# Shaping a minibinder against sigma-24

## The starting design

The starting design was a 71-residue minibinder with two helices facing its target, RNA polymerase subunit sigma-24 from Planctomycetia.

Target sequence: MLRIGFSAVCCSWSTNVSSRMTDTSLSLLARLQDAEDSVSWGRFADLYIPLLHRWLSRYEISEADREDIIQNVITAASQEIGAFGHNQRTGDFRSWLRRIMVYRVQNHWRASKRHRTANGSDVQEQLNQLEDEHSEQSQIWNAEHDRAVVGRLMEIVRPRFQEQTWQAFAQQMLEGRNPAQIAEDLGMTPGAVYMARNRILAALRAEAEGLVDTL

Starting binder sequence: SEEKKKRVEQILAAFEAEYLEDEEALEAAFEADDDDDDDDDDSEEAFEKALEELQFDYYLQVLIVRYGEDQ

Computed backbone of the complex, before any changes:
């Protein structure tokens, strides 16, 4: 249910975002077309390096090798983003990044064949599943990607608000508490609780417009 | 984890209901605004933009509810 409804809204929204790109509201992916935009590539790395670290920790790969694989993924993405940016579709970026990551892990595994472990065939099977966009592993990748994007948005926005304002927002959105009850518990007016939600969502929307085509 | 799943479903159901009410109100506002003056291009573009913003807000709220607790 939610997956179908989520996908339909996402498709409509992604198409409209592409038509709305302007100089003042360019998405991160649009800015990444410029290989010399070091600020935008820094934002990309800040978002995706933690995701790649967390994902690669599922495999028996040393910390040093994970760092090498991640660097190779970022480098490959920077070299290939021009071709991707030409054919944007909803969900395409996270699938594109997944495929780059899979290819680099496979290359590492082949180069390390003298260090073969009992997990060697299991890792290859998991990587094969990741190539199939309909597999359970690909669905988990999509969820982890979206979790990383949301987590980053909230990390960027949270320091801009007082703790009381953030708590009013979080209790409404994450705990589903009644606004009147929140107002009483936090010593706020109900209007202030409603405004906290609106202000934080607006800030998240502003940050998310730069990341919207990664979803 | 079972309690969290039920809480998320309840919050998402409330947000979906809110979205549907807002979408209906948006449609009604454009129909009322365009009774006699048939300027369809500007009115349709304004409606599409407003609908896109509403859909984006809903989409963002869904993501926050599903994944924001990890923050």
């Amino acid at each position: 249910m939610l997956r179908i409804g989520f996908s339909a809204v996402c498709c409509s929204w992604s198409t409209n975002v592409s038509s709305r790109m302007t100089d003042t509201s360019l998405s991160l992916l649009a800015r990444l077309q410029d290989a010399e935009d070091s600020v935008s590539w820094g934002r990309f790395a800040d978002l995706y390096i933690p995701l790649l670290h967390r994902w690669l920790s599922r495999y028996e790969i040393s910390e040093a090798d994970r760092e090498d694989i991640i660097q190779n993924v970022i480098t490959a993405a920077s070299q290939e983003i021009g071709a991707f940016g030409h054919n944007q579709r909803t969900g395409d970026f996270r699938s594109w990044l997944r495929r780059i990551m899979v290819y680099r892990v496979q290359n590492h595994w082949r180069a390390s064949k003298r260090h073969r472990t009992a997990n060697g065939s299991d890792v290859q099977e998991q990587l094969n599943q990741l190539e199939d966009e309909h597999s359970e592993q690909s669905q988990i990748w999509n969820a982890e990607h979206d979790r990383a994007v949301v987590g980053r948005l909230m990390e960027i926005v949270r320091p801009r608000f007082q703790e009381q304002t953030w708590q009013a927002f979080a209790q409404q959105m994450l705990e589903g508490r009644n606004p009147a009850q929140i107002a009483e518990d936090l010593g706020m007016t109900p209007g202030a609780v409603y405004m906290a939600r609106n202000r934080i969502l607006a800030a998240l929307r502003a940050e998310a417009e730069g990341l919207v085509d990664t979803l | 984890s079972e309690e969290k799943k039920k809480r998320v479903e309840q919050i998402l159901a409330a947000f979906e209901a809110e979205y549907l009410e807002d979408e209906e109100a948006l449609e009604a506002a454009f129909e009322a605004d365009d009774d006699d003056d048939d300027d369809d291009d500007d009115s349709e573009e304004a409606f599409e933009k407003a609908l896109e913003e509403l859909q984006f807000d809903y989409y963002l709220q869904v993501l926050i509810v599903r994944y924001g607790e990890d923050q």

All structures and binding effects described here were computed, not measured.

The binder's second helix made most of the contact. Its F56, Y59, L60, L63, I64 and Y67 lay against target residues including W13, V150, F169, M173 and L204, while its E52, D57 and D70 formed salt bridges with target R20, R205 and R147, respectively. The first helix touched the target around M173 to G176 and at R197. Each round altered the best design so far, called the baseline, and was compared with it.

## Along the second helix

Round 1 combined L60N and D70E, and the variant's predicted grip on the target loosened greatly. No reliable pose emerged. Binder L60 had rested against target L204 and R205, and D70 had paired with target R147. Glutamate preserves that charge, whereas asparagine puts a polar amide into a greasy contact, making L60N the likelier cause, though it was not tested alone.

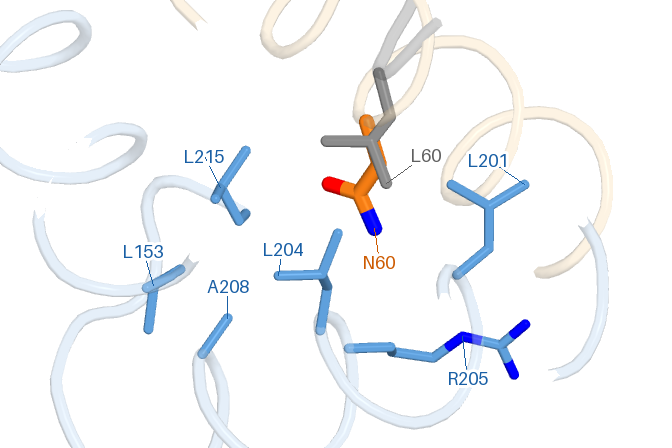
L60N near target L201, L204 and R205, with the old side chain gray, the new one orange and target residues blue. Only one of the repeated predictions is pictured each time, with dashes for its possible hydrogen bonds; a bond that most other predictions lack is treated as absent in the text.

With F15I, D57E, Q61A and E69Q in round 2, the binder was predicted to bind much as before, and the baseline stayed. Binder I15 and A61 only grazed target M173, and E57 still touched target R205 but without the salt bridge. Binder Q69 gained a hydrogen bond to the backbone of target L174. Gains may have offset losses, or these contacts may have mattered little.

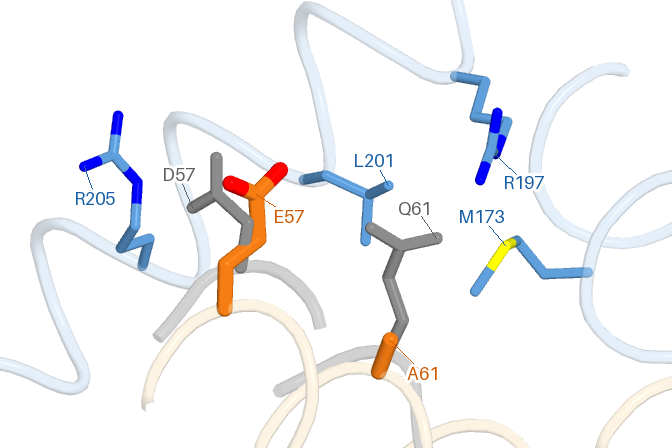
Q61A and D57E beside target M173, R197, L201 and R205.

Predicted binding after round 3, which made D57W, Y59L, L63M and E69Y, was weaker, and the changes were dropped. Binder W57 gave up the salt bridge to target R205 while packing against it and L201. Binder L59 kept target W13 but exchanged C10 for V9, M63 reached more neighbours, and Y69 hardly met the target. The pose also shifted, so no single change could be blamed.

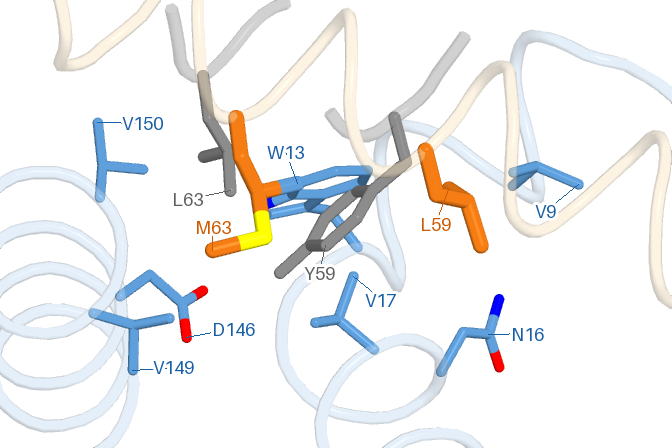
Y59L and L63M among target V9, W13, D146 and V150.

As far as predicted binding went, round 4's E53D and I64K were severely detrimental. The variant had no dependable pose and was discarded. Binder E53 had only brushed target R20, but I64 had nestled against target F169 and M173. Burying a charged lysine among such nonpolar groups was the probable cost.

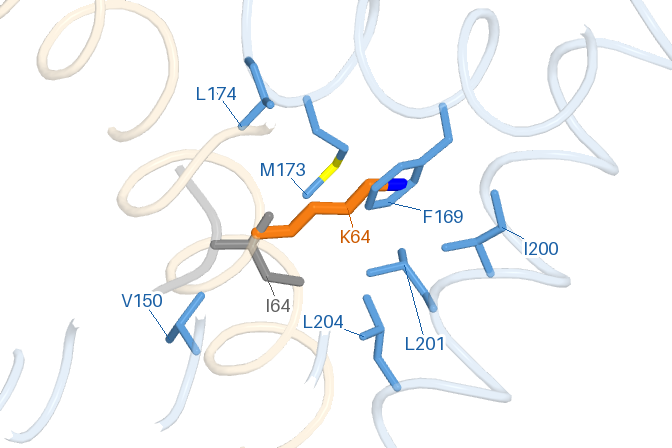
I64K near target V150, F169 and M173, with the variant laid onto the earlier design's pose.

## The binder's tyrosines and first helix

Round 5 paired Y59K with Y67H, a predicted upgrade to binding that became the baseline. In a shifted pose, binder position 59 left target C10 and W13. Its lysine formed a salt bridge with target D146, lay along V212, D213 and L215, and hydrogen-bonded to the D213 backbone. These contacts may have outweighed the like charge of nearby target R94. Binder position 67 moved from target D146, R147 and V150 to G151 and M154. Neither change could be credited separately.

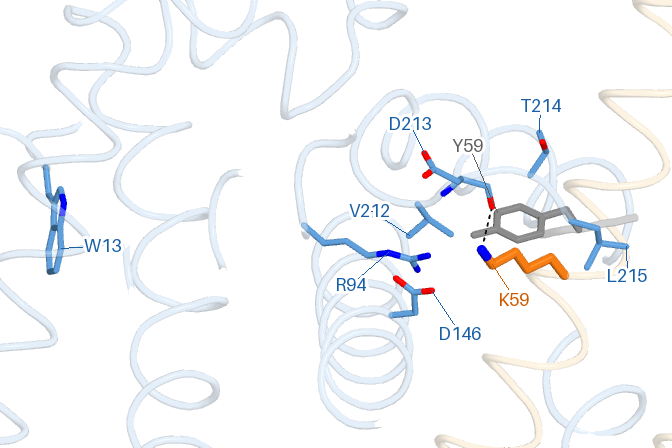
Y59K with target W13, R94, D146 and V212 to L215.

In round 6, the predicted grip of the E23V variant neither tightened nor loosened appreciably, so it was not kept. Neither side chain at this first-helix position made lasting contact with the target, which probably explains the indifference.

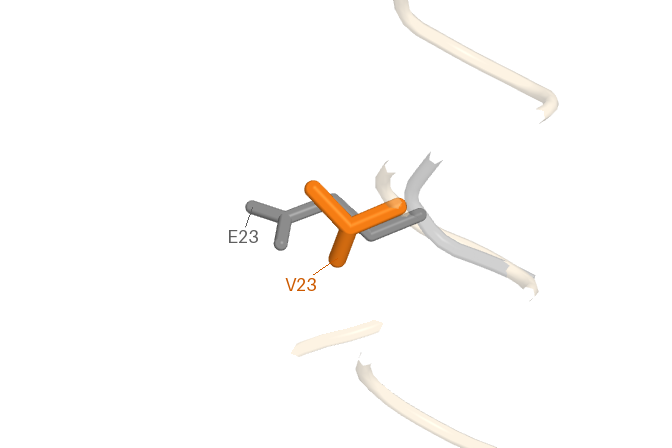
E23V, with no target residue close enough to be drawn.

With F15R in round 7, the binder was expected to bind about as avidly as before, and the baseline again stood. The arginine lay against target M173 as the phenylalanine had, although it brought positive charge near target R197. Its long aliphatic stem apparently served in place of the ring.

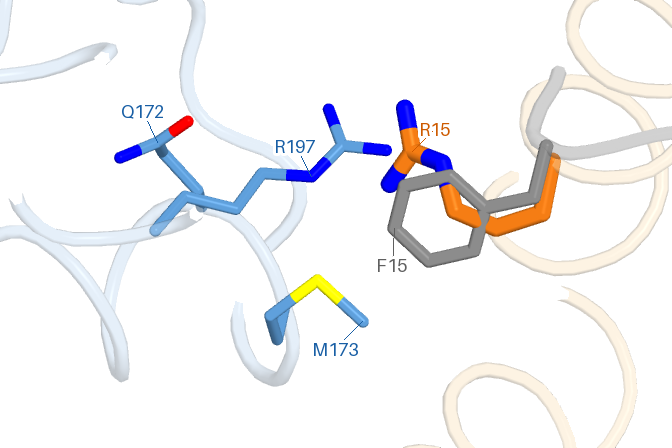
F15R beside target Q172, M173 and R197.

## The middle of the second helix

Computed binding after round 8's Q61H was weaker, and glutamine was retained. Binder Q61 had touched target M173 and L201, whereas histidine reached only M173. Yet alanine had also lacked the L201 contact in round 2, with no net penalty in that combination. The rigid, polar ring may therefore simply have fitted poorly.

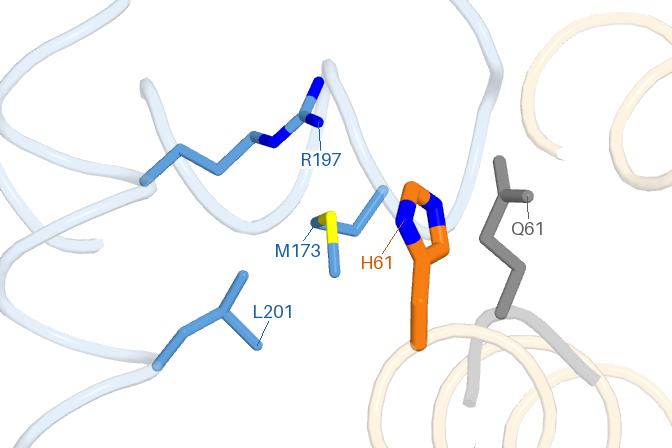
Q61H near target M173, R197 and L201.

For predicted binding, L60Q in round 9 was severely detrimental and was rejected. The leucine's contacts with target L204 and R205 gave way to no credible pose at all. This lone change supported the reading of round 1: the site appeared to need a hydrophobic side chain, for which an amide of similar size was no substitute.

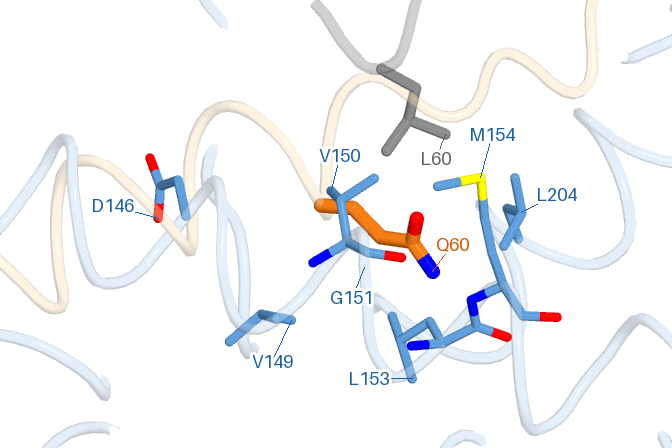
L60Q near target V150, L153 and L204, with the variant laid onto the earlier design's pose.

Round 10's E52Q and Q61E amounted to a steep predicted downgrade and were set aside. Binder position 52 skimmed target T214 both before and after. Binder E61 lost target L201 and gained a salt bridge with target R197, while binder E18 lost its own bridge to that arginine and I11 and F15 shed contacts. The new carboxylate may have competed with E18 while sitting uncomfortably beside nonpolar target M173.

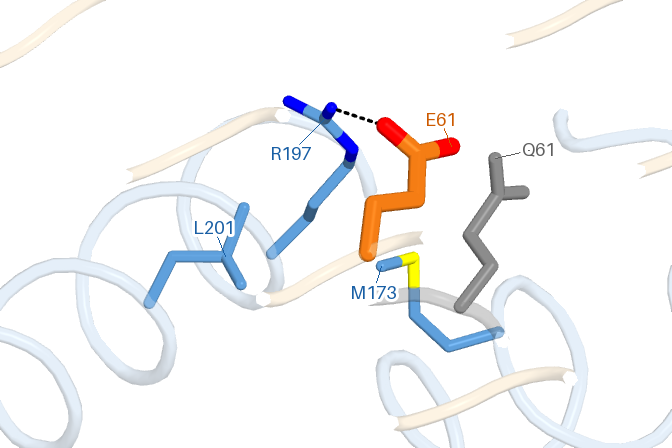
Q61E with target M173, R197 and L201.

In round 11, the modelled grip of the F56M variant tightened, making it the baseline. Binder F56 had touched target R205, A208 and V212 to T214, while methionine kept only R205, V212 and T214. The contacts alone did not explain the gain, though a flexible chain may have settled against the target's terminal loop more easily than a ring.

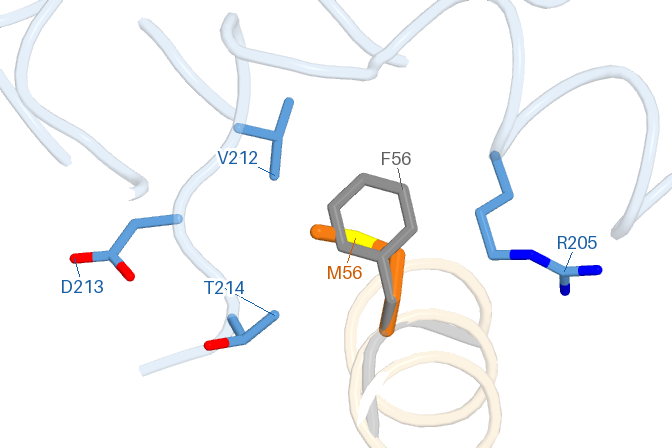
F56M beside target R205 and V212 to T214, with the old binder laid onto the new pose.

## The flanks and centre of the interface

With I11V, L26V, D33N and K49Q in round 12, the binder was predicted to bind less avidly, and none was kept. Binder V11 touched target G176 as isoleucine had, positions 26 and 33 had no stable target contact, and Q49 just reached target R20. The contacts offered no clear explanation, although valine favors helices less than the residues it replaced.

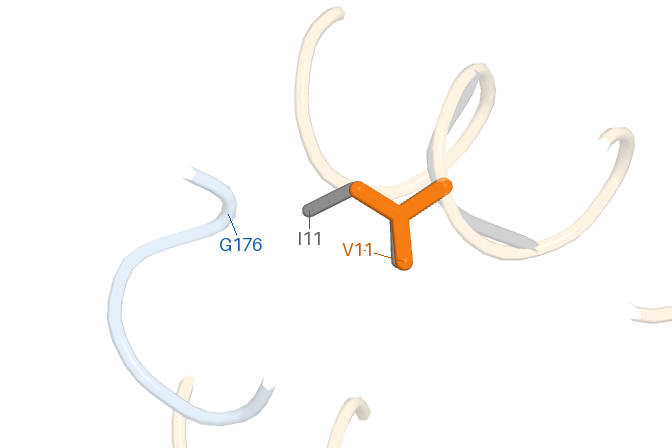
I11V beside target G176, with the old binder laid onto the new pose.

Predicted binding after round 13's A46K, E53I, Q61M and G68H was stronger, and all were carried forward. Binder I53 added target R20 and M21 to the existing R205 contact, and D57 gained a salt bridge with target R20. Binder M61 lay against target M173 and L201 like the glutamine, but without a polar amide. Binder H68 packed against target L174, which glycine had scarcely reached, while K46 stayed clear. Better nonpolar packing plausibly helped, but the credit belonged to the set.

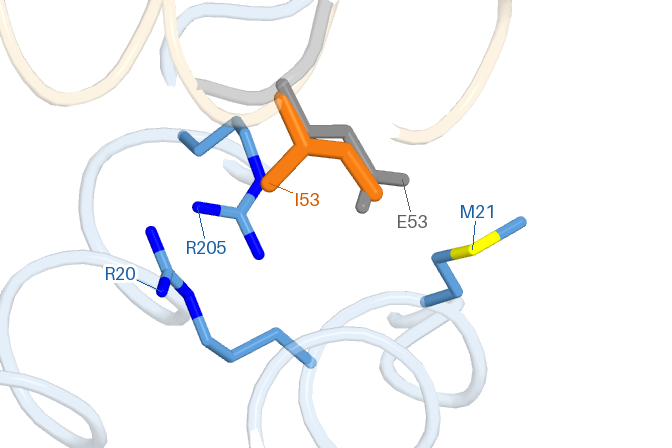
E53I among target R20, M21 and R205, with the old binder laid onto the new pose.

In predicted binding, round 14's E18Q, K49Y, E52Y and L60W proved highly detrimental, leaving the baseline unchanged. Binder Q18 lost the salt bridges to target R3 and R197, Y49 traded target M21 for V17 and R20, and Y52 made no lasting contact. Binder W60 added target V150 and A208, but the pose moved and binder I53 and M56 lost contacts. The indole may have been too bulky, and the lost charge pairs may have contributed.

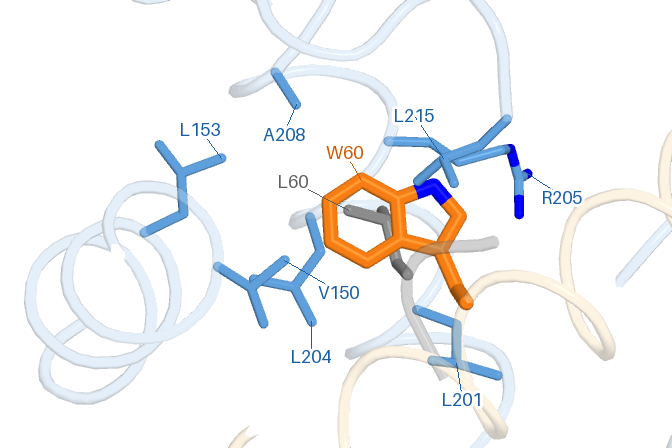
L60W among target V150, L204, R205 and A208.

Round 15 brought F15A, L60Q, R66N and H67W, a large predicted downgrade that was not adopted. No trustworthy pose remained. In the baseline, binder F15 had met target M173, and R66 and H67 had engaged target R147. Since L60Q alone had caused a similar collapse, little could be learned about its companions.

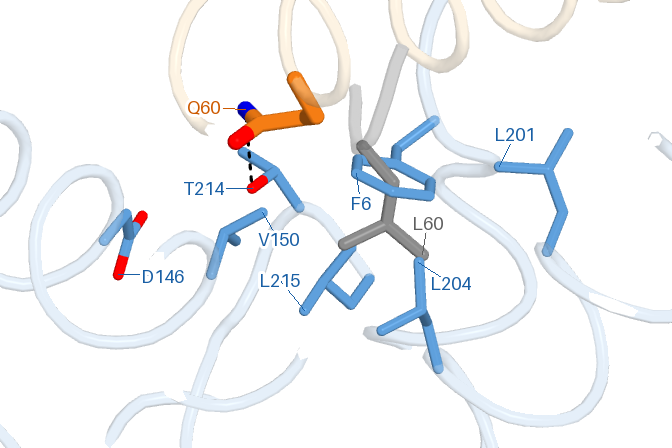
L60Q near target V150, L201 and L204.

## The resulting design

The best design came from round 13 and carried A46K, E53I, F56M, Y59K, Q61M, Y67H and G68H. Its predicted binding was far better than that of the start, with a confidently modelled interface.

Final binder sequence: SEEKKKRVEQILAAFEAEYLEDEEALEAAFEADDDDDDDDDDSEEKFEKALEILQMDYKLMVLIVRHHEDQ

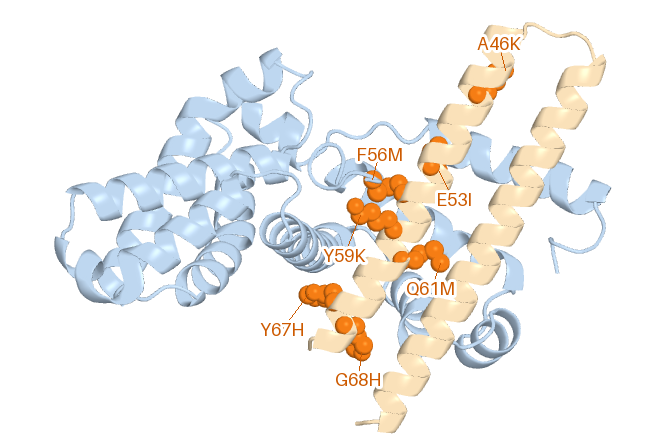
The whole final complex, with the target pale blue, the binder pale orange and side chains that differ from the start as orange spheres.

## What the target wants

The predictions favored a hydrophobic centre on the binder's second helix: leucine at 60 against target L204 and R205 and, less directly shown, isoleucine at 64 against target F169 and M173. Methionine was preferred to phenylalanine at binder position 56. Binder I53, M61, H67 and H68 were favored only within combinations, as was K59, which paired with target D146.

Around this centre, the best model matched binder acids to target arginines: E18 with R3 and R197, D22 with R3, D57 with R20 and R205, and D70 with R147. Binder positions 15 and 23 tolerated substitution.

The predictions argued against polar amides at binder position 60 and histidine at 61, and, from combined changes, against tryptophan at 60, glutamate at 61 and lysine at 64. They favored side chains that fitted their surroundings over those that merely touched more of the target.